How can a binder grip a surface where greasy side chains lie among charged ones? This site on the addiction module toxin RelE, from the Parcubacteria group, mixes leucine and valine with lysine and glutamate across helices and strands. A partner must cover the nonpolar groups while leaving the polar ones paired or open to water.

Target sequence: MASVKWSGSALQDLEKLDKVIGKRIVEKVGWLEQNFFDIVPERLHRDLRDLYKLRVGDYRAVYSVNQGLIIIEKVGHRRDIYK

Starting nanobody sequence: QVQLVESGGGLVQPGGSLRLSCAASGFVFYVYYMNWVRQPPGKGLEWVSGISPVSGTTTYADSVEGRFTIIRDNDKKMVYLQMTSLKTEDTAVYYCARYWSAGPSGEIDHEGQGTQVTVSS

The two are predicted to dock like this:
């Protein structure tokens, strides 16, 4: 099982979201933690091999991975996540 | 500014019950796996129970399973430990704890000052 850490920036993003949406994102991040080694991570962009995305409806959690540590770097609506 | 404040400890007889409370503040409570740990007299910390952030999935040390129940209230930012069928071996200072990781793995990065539970005839 991987470990998950939330960056300060991602926590700030989460606090700006509606609480219902935030809880869904946290739940999916928990799923990611439990299942990370059984899935193929989806890259945020073809050319950005250090960043991945987790889809939660119309929202995304952007994360990086270092030696089994998942760091949630940013959270936002799919329209806004590349800004 | 992370704060965890435990309460509800006391003296009870074997077979008795207690309910411990933990008030959390200063962090985004609902994203963190929360735990109870305890320190028996003259011993190191022992993990007791944990509860996942949203789904509320609970886990217990073998020594307390079936007797203790962990509960969380994300709206009130509270964690509880309902203890029943208490034994003298349950005598310890009980701490509410957060891991540095938001999930069930990792090590404690914050705990409260603790609340004393004493089980004695």
């Amino acid at each position: 099982m991987a470990s998950v850490k939330w960056s300060g920036s991602a926590l700030q993003d989460l606090e700006k979201l509606d609480k219902v949406i935030g809880k869904r994102i946290v739940e999916k991040v928990g799923w990611l933690e439990q299942n990370f080694f059984d899935i193929v991570p989806e890259r945020l962009h073809r050319d950005l091999r250090d960043l991945y995305k987790l889809r939660v409806g119309d929202y995304r959690a952007v994360y990086s991975v270092n030696q089994g540590l998942i760091i949630i770097e940013k959270v936002g609506h799919r329209r806004d996540i590349y800004k | 500014q992370v704060q965890l404040v435990e309460s509800g400890g006391g003296l009870v007889q074997p077979g008795g019950s207690l309910r411990l409370s933990c008030a959390a503040s200063g962090f985004v409570f609902y994203v963190y796996y929360m735990n109870w740990v305890r320190q028996p007299p003259g011993k190191g910390l022992e993990w007791v129970s944990g509860i996942s952030p949203v789904s509320g999935t609970t886990t217990y040390a073998d020594s307390v399973e079936g007797r203790f129940t962990i509960i969380r209230d994300n709206d009130k930012k509270m964690v509880y430990l309902q203890m029943t069928s208490l034994k003298t071996e349950d005598t310890a200072v009980y701490y509410c704890a957060r891991y540095w990781s938001a999930g069930p793995s990792g090590e404690i990065d914050h705990e409260g000052q603790g609340t004393q539970v004493t089980v004695s005839s």

All structures and binding effects here are computed predictions, not measurements. Numbering runs sequentially along each chain rather than by an antibody scheme, and every change is in the binder.

At the start, binder Val28, Tyr30, Val31 and Val54 lie against the target's helices, and binder Asp75 forms a salt bridge with target Lys19. The binder loop from Trp100 to Ser105 meets the target's strands and N-terminus. Each candidate is built on the best design so far and compared with it.

## Candidate 1

Problem: Binder Trp100 rests against target Lys5 and Leu69. What does changing Trp100 to Asp do?

Solution: The change is predicted to diminish binding, and no reliable pose emerges. Aspartate could in principle pair with lysine, but probably cannot replace a broad ring covering leucine and lysine's carbon chain.

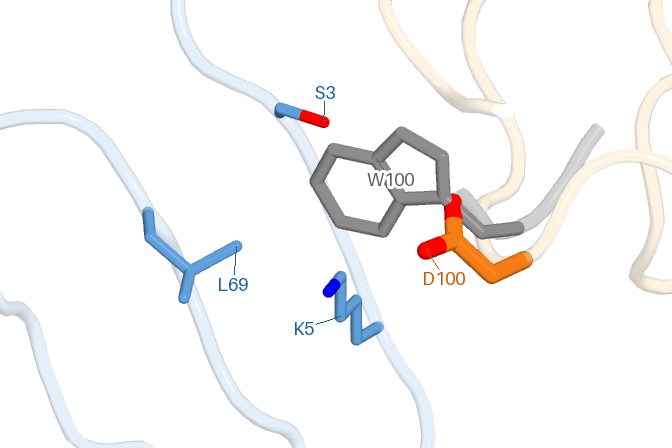
Trp100 to Asp, with the old side chain gray, the new one orange, and target Ser3, Lys5 and Leu69 blue. In every panel, a dashed line is a polar contact in that particular model; the discussion ignores those that don't recur across predictions.

## Candidate 2

Problem: Binder Ser101 grazes target Ser3, Val4 and Glu33. How does Ser101 to Glu fare?

Solution: It is predicted to be strongly deleterious, leaving the binder's placement uncertain. The longer side chain may crowd the strand, and its charge may repel target Glu33.

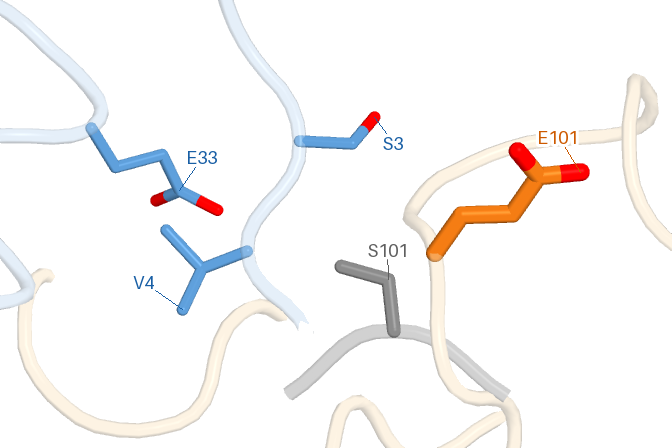
Ser101 to Glu beside target Ser3, Val4 and Glu33.

## Candidate 3

Problem: Binder Val28 touches target Leu11 and Glu15, Trp100 covers target Lys5 and Leu69, and Pro104 meets target Met1. What follows from Val28 to Ile, Trp100 to Gln and Pro104 to Gly?

Solution: Together they are predicted to diminish binding, with no dependable pose. Losing the aromatic ring or loosening the loop could be responsible, but the effects cannot be separated.

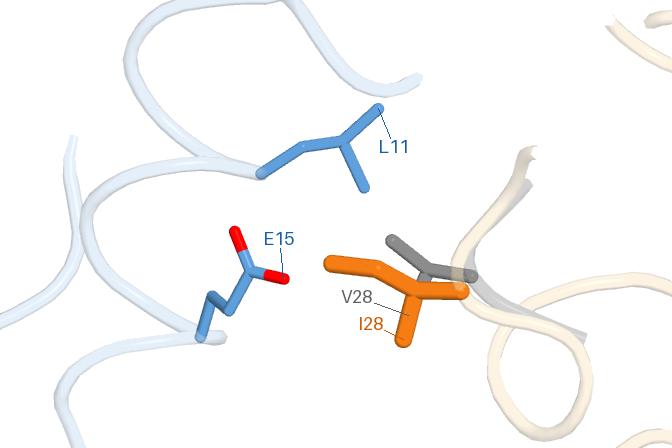
Val28 to Ile near target Leu11 and Glu15.

## Candidate 4

Problem: Binder Pro104 lies against target Met1. What happens with Pro104 to Arg?

Solution: This change is predicted to be deleterious. Arginine's contacts cannot be assigned, though a flexible, charged residue may support the loop's shape less well than proline.

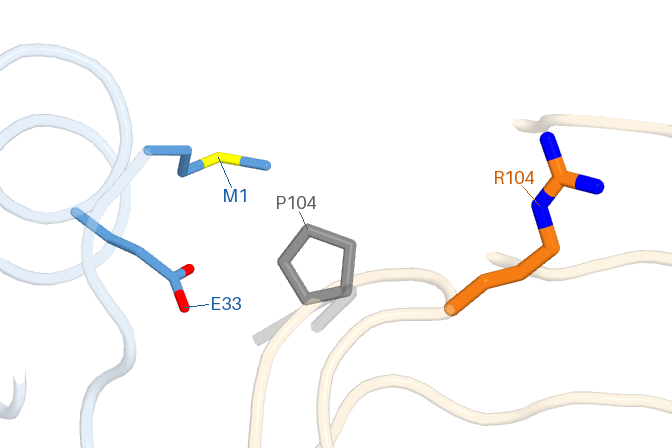
Pro104 to Arg, laid onto the earlier design's pose, with target Met1 and Glu33.

## Candidate 5

Problem: Binder Ala102 makes a backbone-to-backbone hydrogen bond with target Val4. What is the effect of Ala102 to Ser?

Solution: Serine is predicted to boost binding and is carried forward. It keeps the backbone bond and adds a hydrogen bond to target Trp6, while binder Ser105 loses its bond to target Ser3. A small polar residue plausibly suits the hydrogen-bonding groups along this strand.

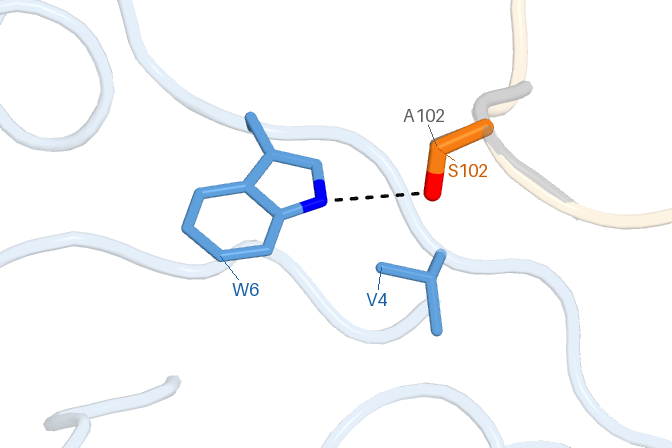
Ala102 to Ser with target Val4 and Trp6.

## Candidate 6

Problem: Binder Val28 still touches target Leu11 and Glu15, Val31 now meets target Trp6 and Leu11, and Ser105 brushes target Met1 and Ser3. What do Val28 to Phe, Val31 to Tyr and Ser105 to Leu do?

Solution: They are predicted to diminish binding sharply, and no trustworthy pose results. Aromatic rings may overfill the space by the helices, although no single change can be blamed.

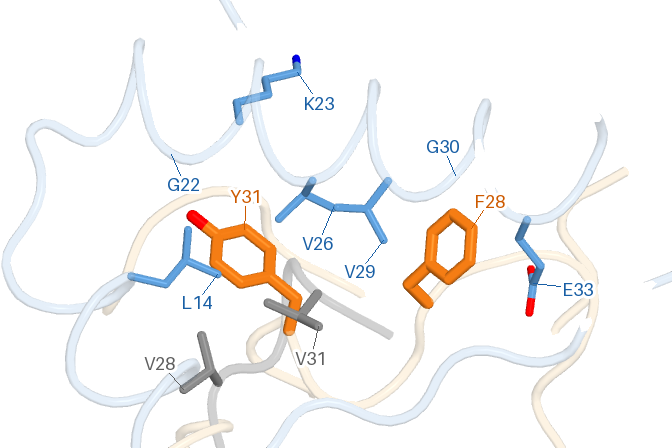
Val31 to Tyr and Val28 to Phe with target Leu14, Gly22, Lys23, Val26, Val29, Gly30 and Glu33.

## Candidate 7

Problem: Binder Ser101 makes only glancing contact with target Ser3 and Val4. How does Ser101 to Thr compare?

Solution: In this design, it is predicted to be strongly deleterious. With the pose uncertain, contacts offer no explanation. Threonine's branch may shift the loop in a way its present neighbours do not accommodate.

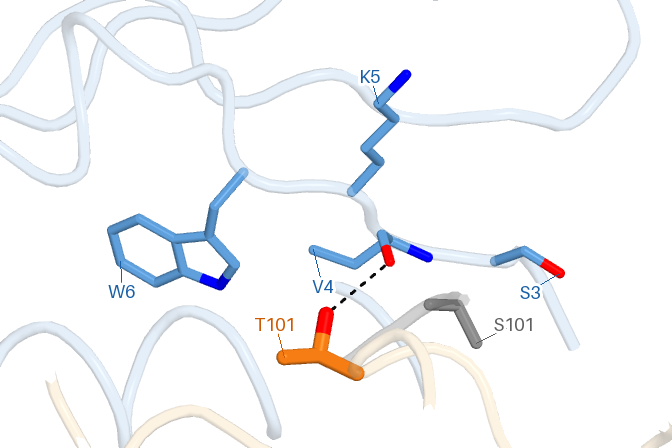
Ser101 to Thr alongside target Ser3, Val4, Lys5 and Trp6.

## Candidate 8

Problem: Binder Val54 contacts target Lys23, Val26 and Glu27, Trp100 covers target Lys5 and Leu69, and Ser102 bonds to target Val4 and Trp6. What comes of Val54 to Asp, Trp100 to Gln and Ser102 to Met?

Solution: The combination is predicted to diminish binding greatly, without a reliable pose. Possible causes include an acid near target Glu27, lost aromatic packing and extra bulk at the strand.

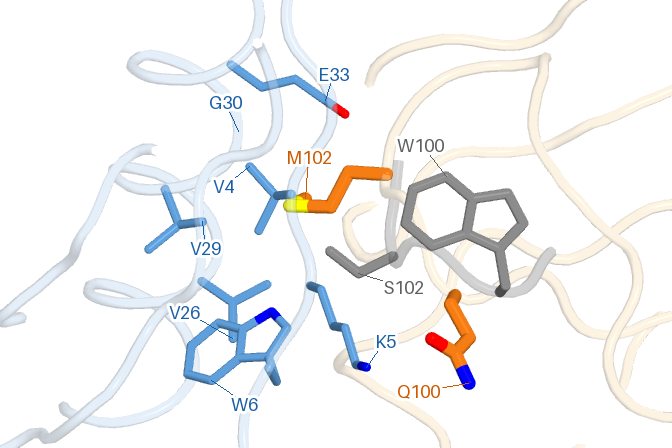
Ser102 to Met and Trp100 to Gln with target Val4, Lys5, Trp6, Val26, Val29, Gly30 and Glu33.

## Candidate 9

Problem: Binder Tyr30 lies across target Leu14, Gly22, Lys23 and Val26. Binder Val54 shares the last two, and Ser102 bonds to target Val4 and Trp6. How do Tyr30 to Phe, Val54 to Leu and Ser102 to Thr fare?

Solution: Though conservative, they are predicted to be strongly deleterious together. The binder cannot be placed with confidence, which suggests that exact shape or a hydroxyl matters somewhere among these positions.

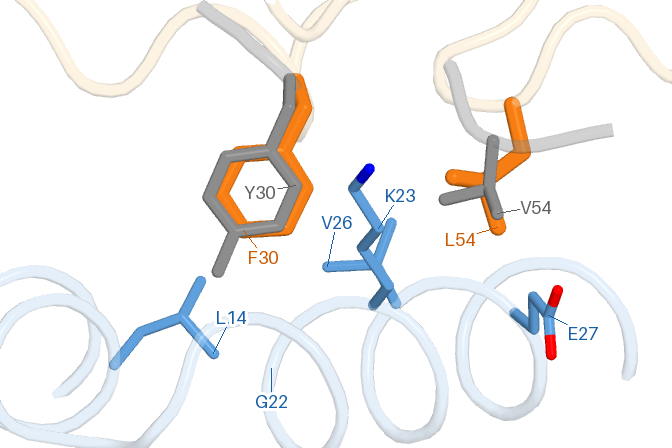
Tyr30 to Phe and Val54 to Leu with target Leu14, Gly22, Lys23, Val26 and Glu27.

## Candidate 10

Problem: Binder Val28 meets target Leu11 and Glu15, while binder Ser101 and Ser105 skim the area around target Ser3. What results from Val28 to Leu, Ser101 to Asn and Ser105 to Gly?

Solution: This set is predicted to diminish binding severely, and its contacts remain unresolved. Altered helix packing or a changed loop shape could contribute.

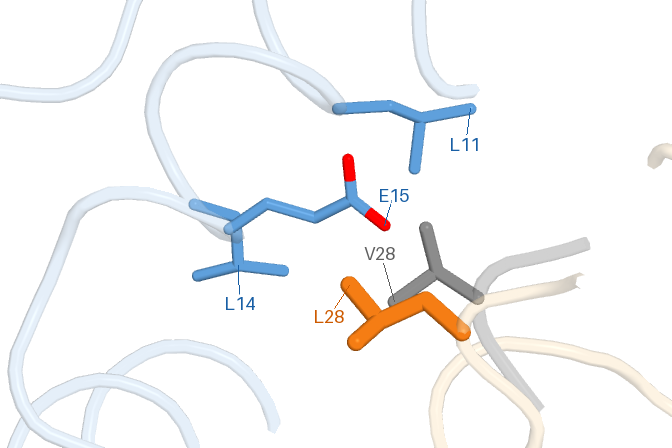
Val28 to Leu near target Leu11, Leu14 and Glu15.

## Candidate 11

Problem: Binder Ser105 only brushes target Met1 and Ser3. What does Ser105 to Arg do?

Solution: It is predicted to be deleterious. Arginine finds no lasting partner. Binder Asp75 gains a salt bridge to target Lys23, but binder Pro53, Val54 and Ser102 lose contacts with target Val26, Lys23 and Trp6, respectively. The change seems to shift how the whole binder sits.

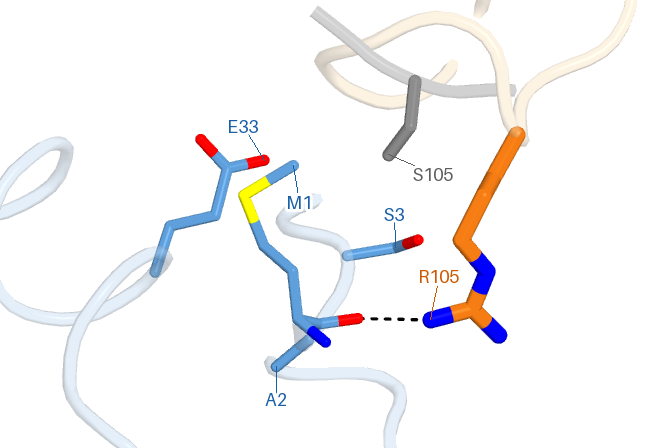
Ser105 to Arg with target Met1, Ala2, Ser3 and Glu33.

## Candidate 12

Problem: Binder Tyr30 covers target Leu14, Gly22, Lys23 and Val26. What is the effect of Tyr30 to Met?

Solution: Methionine is predicted to diminish binding greatly and yields no convincing pose. Glycine leaves a shallow spot on a helix, which tyrosine's flat ring probably covers better than a flexible chain.

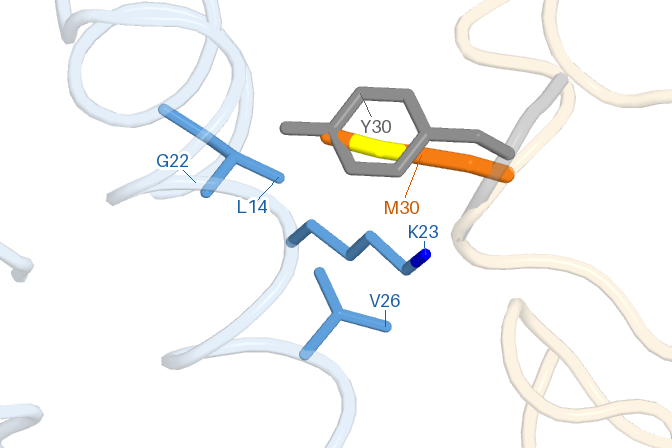
Tyr30 to Met beside target Leu14, Gly22, Lys23 and Val26.

## Candidate 13

Problem: Binder Tyr30 covers the patch around target Gly22, Val31 touches target Trp6 and Leu11, and Ser102 bonds to target Val4 and Trp6. What follows from Tyr30 to Met, Val31 to Ile and Ser102 to Phe?

Solution: These changes are predicted to be strongly deleterious, with the pose in doubt. Methionine alone already has a large effect, so little can be inferred about the other two.

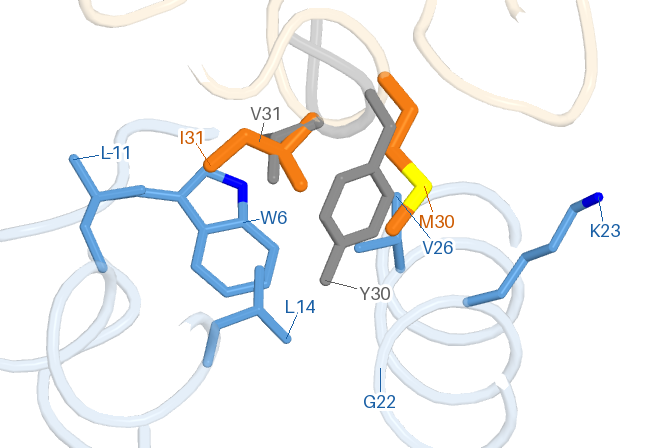
Tyr30 to Met and Val31 to Ile with target Trp6, Leu11, Leu14, Gly22, Lys23 and Val26.

## Candidate 14

Problem: Binder Val31 meets target Trp6 and Leu11, Val54 contacts target Lys23, Val26 and Glu27, and Gly103 grazes target Val4 and Glu33. How do Val31 to Trp, Val54 to Asp and Gly103 to Arg compare?

Solution: They are predicted to diminish binding sharply. No reliable contacts emerge, but added bulk, or a charge against nonpolar surface, could be the cause.

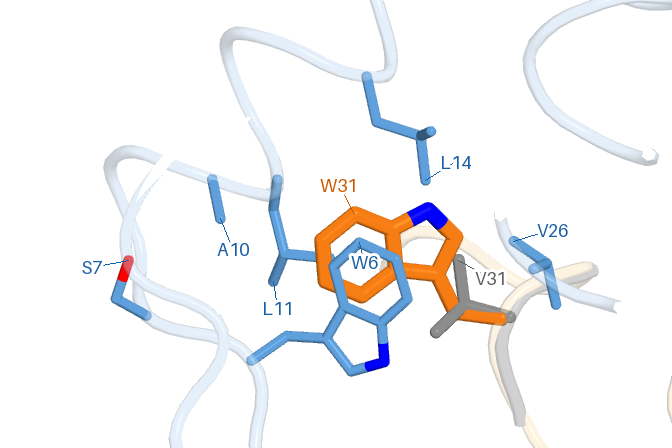
Val31 to Trp, laid onto the earlier design's pose, with target Trp6, Ser7, Ala10, Leu11, Leu14 and Val26.

## Candidate 15

Problem: Binder Ser101 lightly touches target Ser3 and Val4. What happens with Ser101 to Tyr?

Solution: Tyrosine is predicted to be strongly deleterious and leaves the placement uncertain. A large ring may disturb the neighbouring backbone bond to target Val4. Sparse contact need not mean spare room.

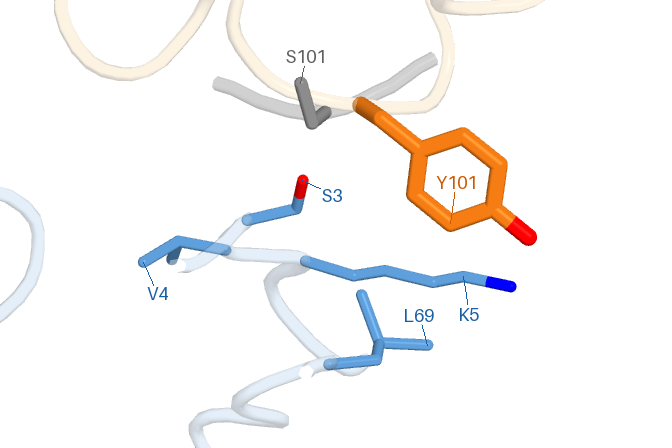
Ser101 to Tyr with target Ser3, Val4, Lys5 and Leu69.

## Candidate 16

Problem: Binder Tyr30 lies over target Gly22 and its neighbours, Val31 meets target Trp6 and Leu11, and Pro104 touches target Met1. What do Tyr30 to Phe, Val31 to Phe and Pro104 to Ser do?

Solution: The trio is predicted to diminish binding greatly, with no dependable pose. Crowding at binder position 31 is plausible, but the missing hydroxyl or proline could also matter.

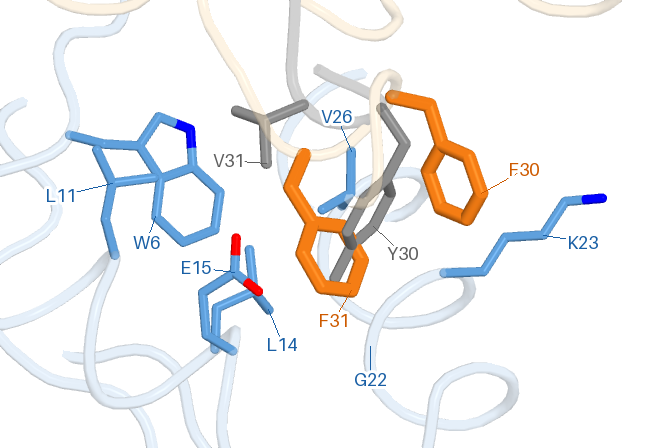
Val31 to Phe and Tyr30 to Phe with target Trp6, Leu11, Leu14, Glu15, Gly22, Lys23 and Val26.

## Candidate 17

Problem: Binder Val31 contacts target Trp6 and Leu11, Tyr32 grazes target Leu11, and Ser101 skims target Ser3 and Val4. What results from Val31 to Ala, Tyr32 to Phe and Ser101 to Thr?

Solution: The combination is predicted to be beneficial, and all three changes are kept. Binder Ala31 meets target Val26, Phe32 settles against target Leu11, and Thr101 lightly touches target Ser3, Val4, Lys5 and Leu69. Binder Tyr33 gains a hydrogen bond to target Glu33, while Ser102 loses its bond to target Trp6 and Pro104 its packing against target Met1.

Ser101 to Thr alone is strongly unfavorable, so its effect appears to depend on context. The smaller alanine and less polar ring may let the binder reseat in a way that accommodates threonine, but no change earns the credit alone.

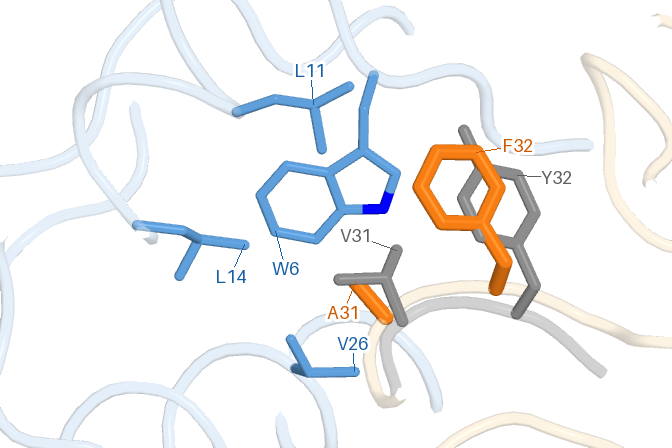
Val31 to Ala and Tyr32 to Phe with target Trp6, Leu11, Leu14 and Val26.

## What the predictions favor

Candidate 17 is the best design overall, carrying Val31 to Ala, Tyr32 to Phe, Ser101 to Thr and Ala102 to Ser. Together these are predicted to boost binding greatly over the start, with moderate confidence in the modelled interface.

Final sequence: QVQLVESGGGLVQPGGSLRLSCAASGFVFYAFYMNWVRQPPGKGLEWVSGISPVSGTTTYADSVEGRFTIIRDNDKKMVYLQMTSLKTEDTAVYYCARYWTSGPSGEIDHEGQGTQVTVSS

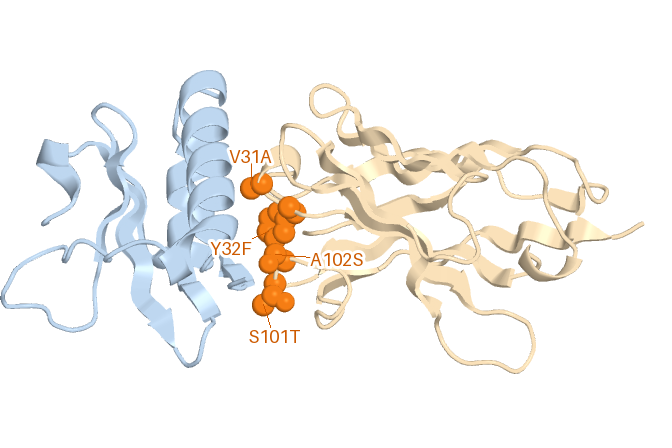
The final complex, with the target pale blue, the binder pale orange and side chains that differ from the start as orange spheres.

Against the helices, the predictions favor aromatic rings among compact nonpolar side chains. Binder Tyr30 covers target Gly22, Lys23 and Val26, and Phe32 meets target Leu11. Binder Val28 rests on target Leu14 and Glu15, while Ala31 and Val54 share target Val26. Polar partners complete this face, with binder Tyr33 bonding to target Glu33 and binder Asp75 pairing with target Lys23.

At the strands, they favor the broad ring of binder Trp100 over target Lys5 and Leu69, and a small polar residue at binder position 102, where serine finally bonds to the backbone of target Val4 and to target Glu33. Binder position 101 does best when small, with threonine favored only alongside the changes at 31 and 32.

The predictions argue against giving up the binder's rings at 30 or 100, placing a large or acidic residue at 101, or putting arginine at 104 or 105. More tentatively, since these changes appear only in combinations, they disfavor extra bulk at 28, 31 and 102, and an acid at 54.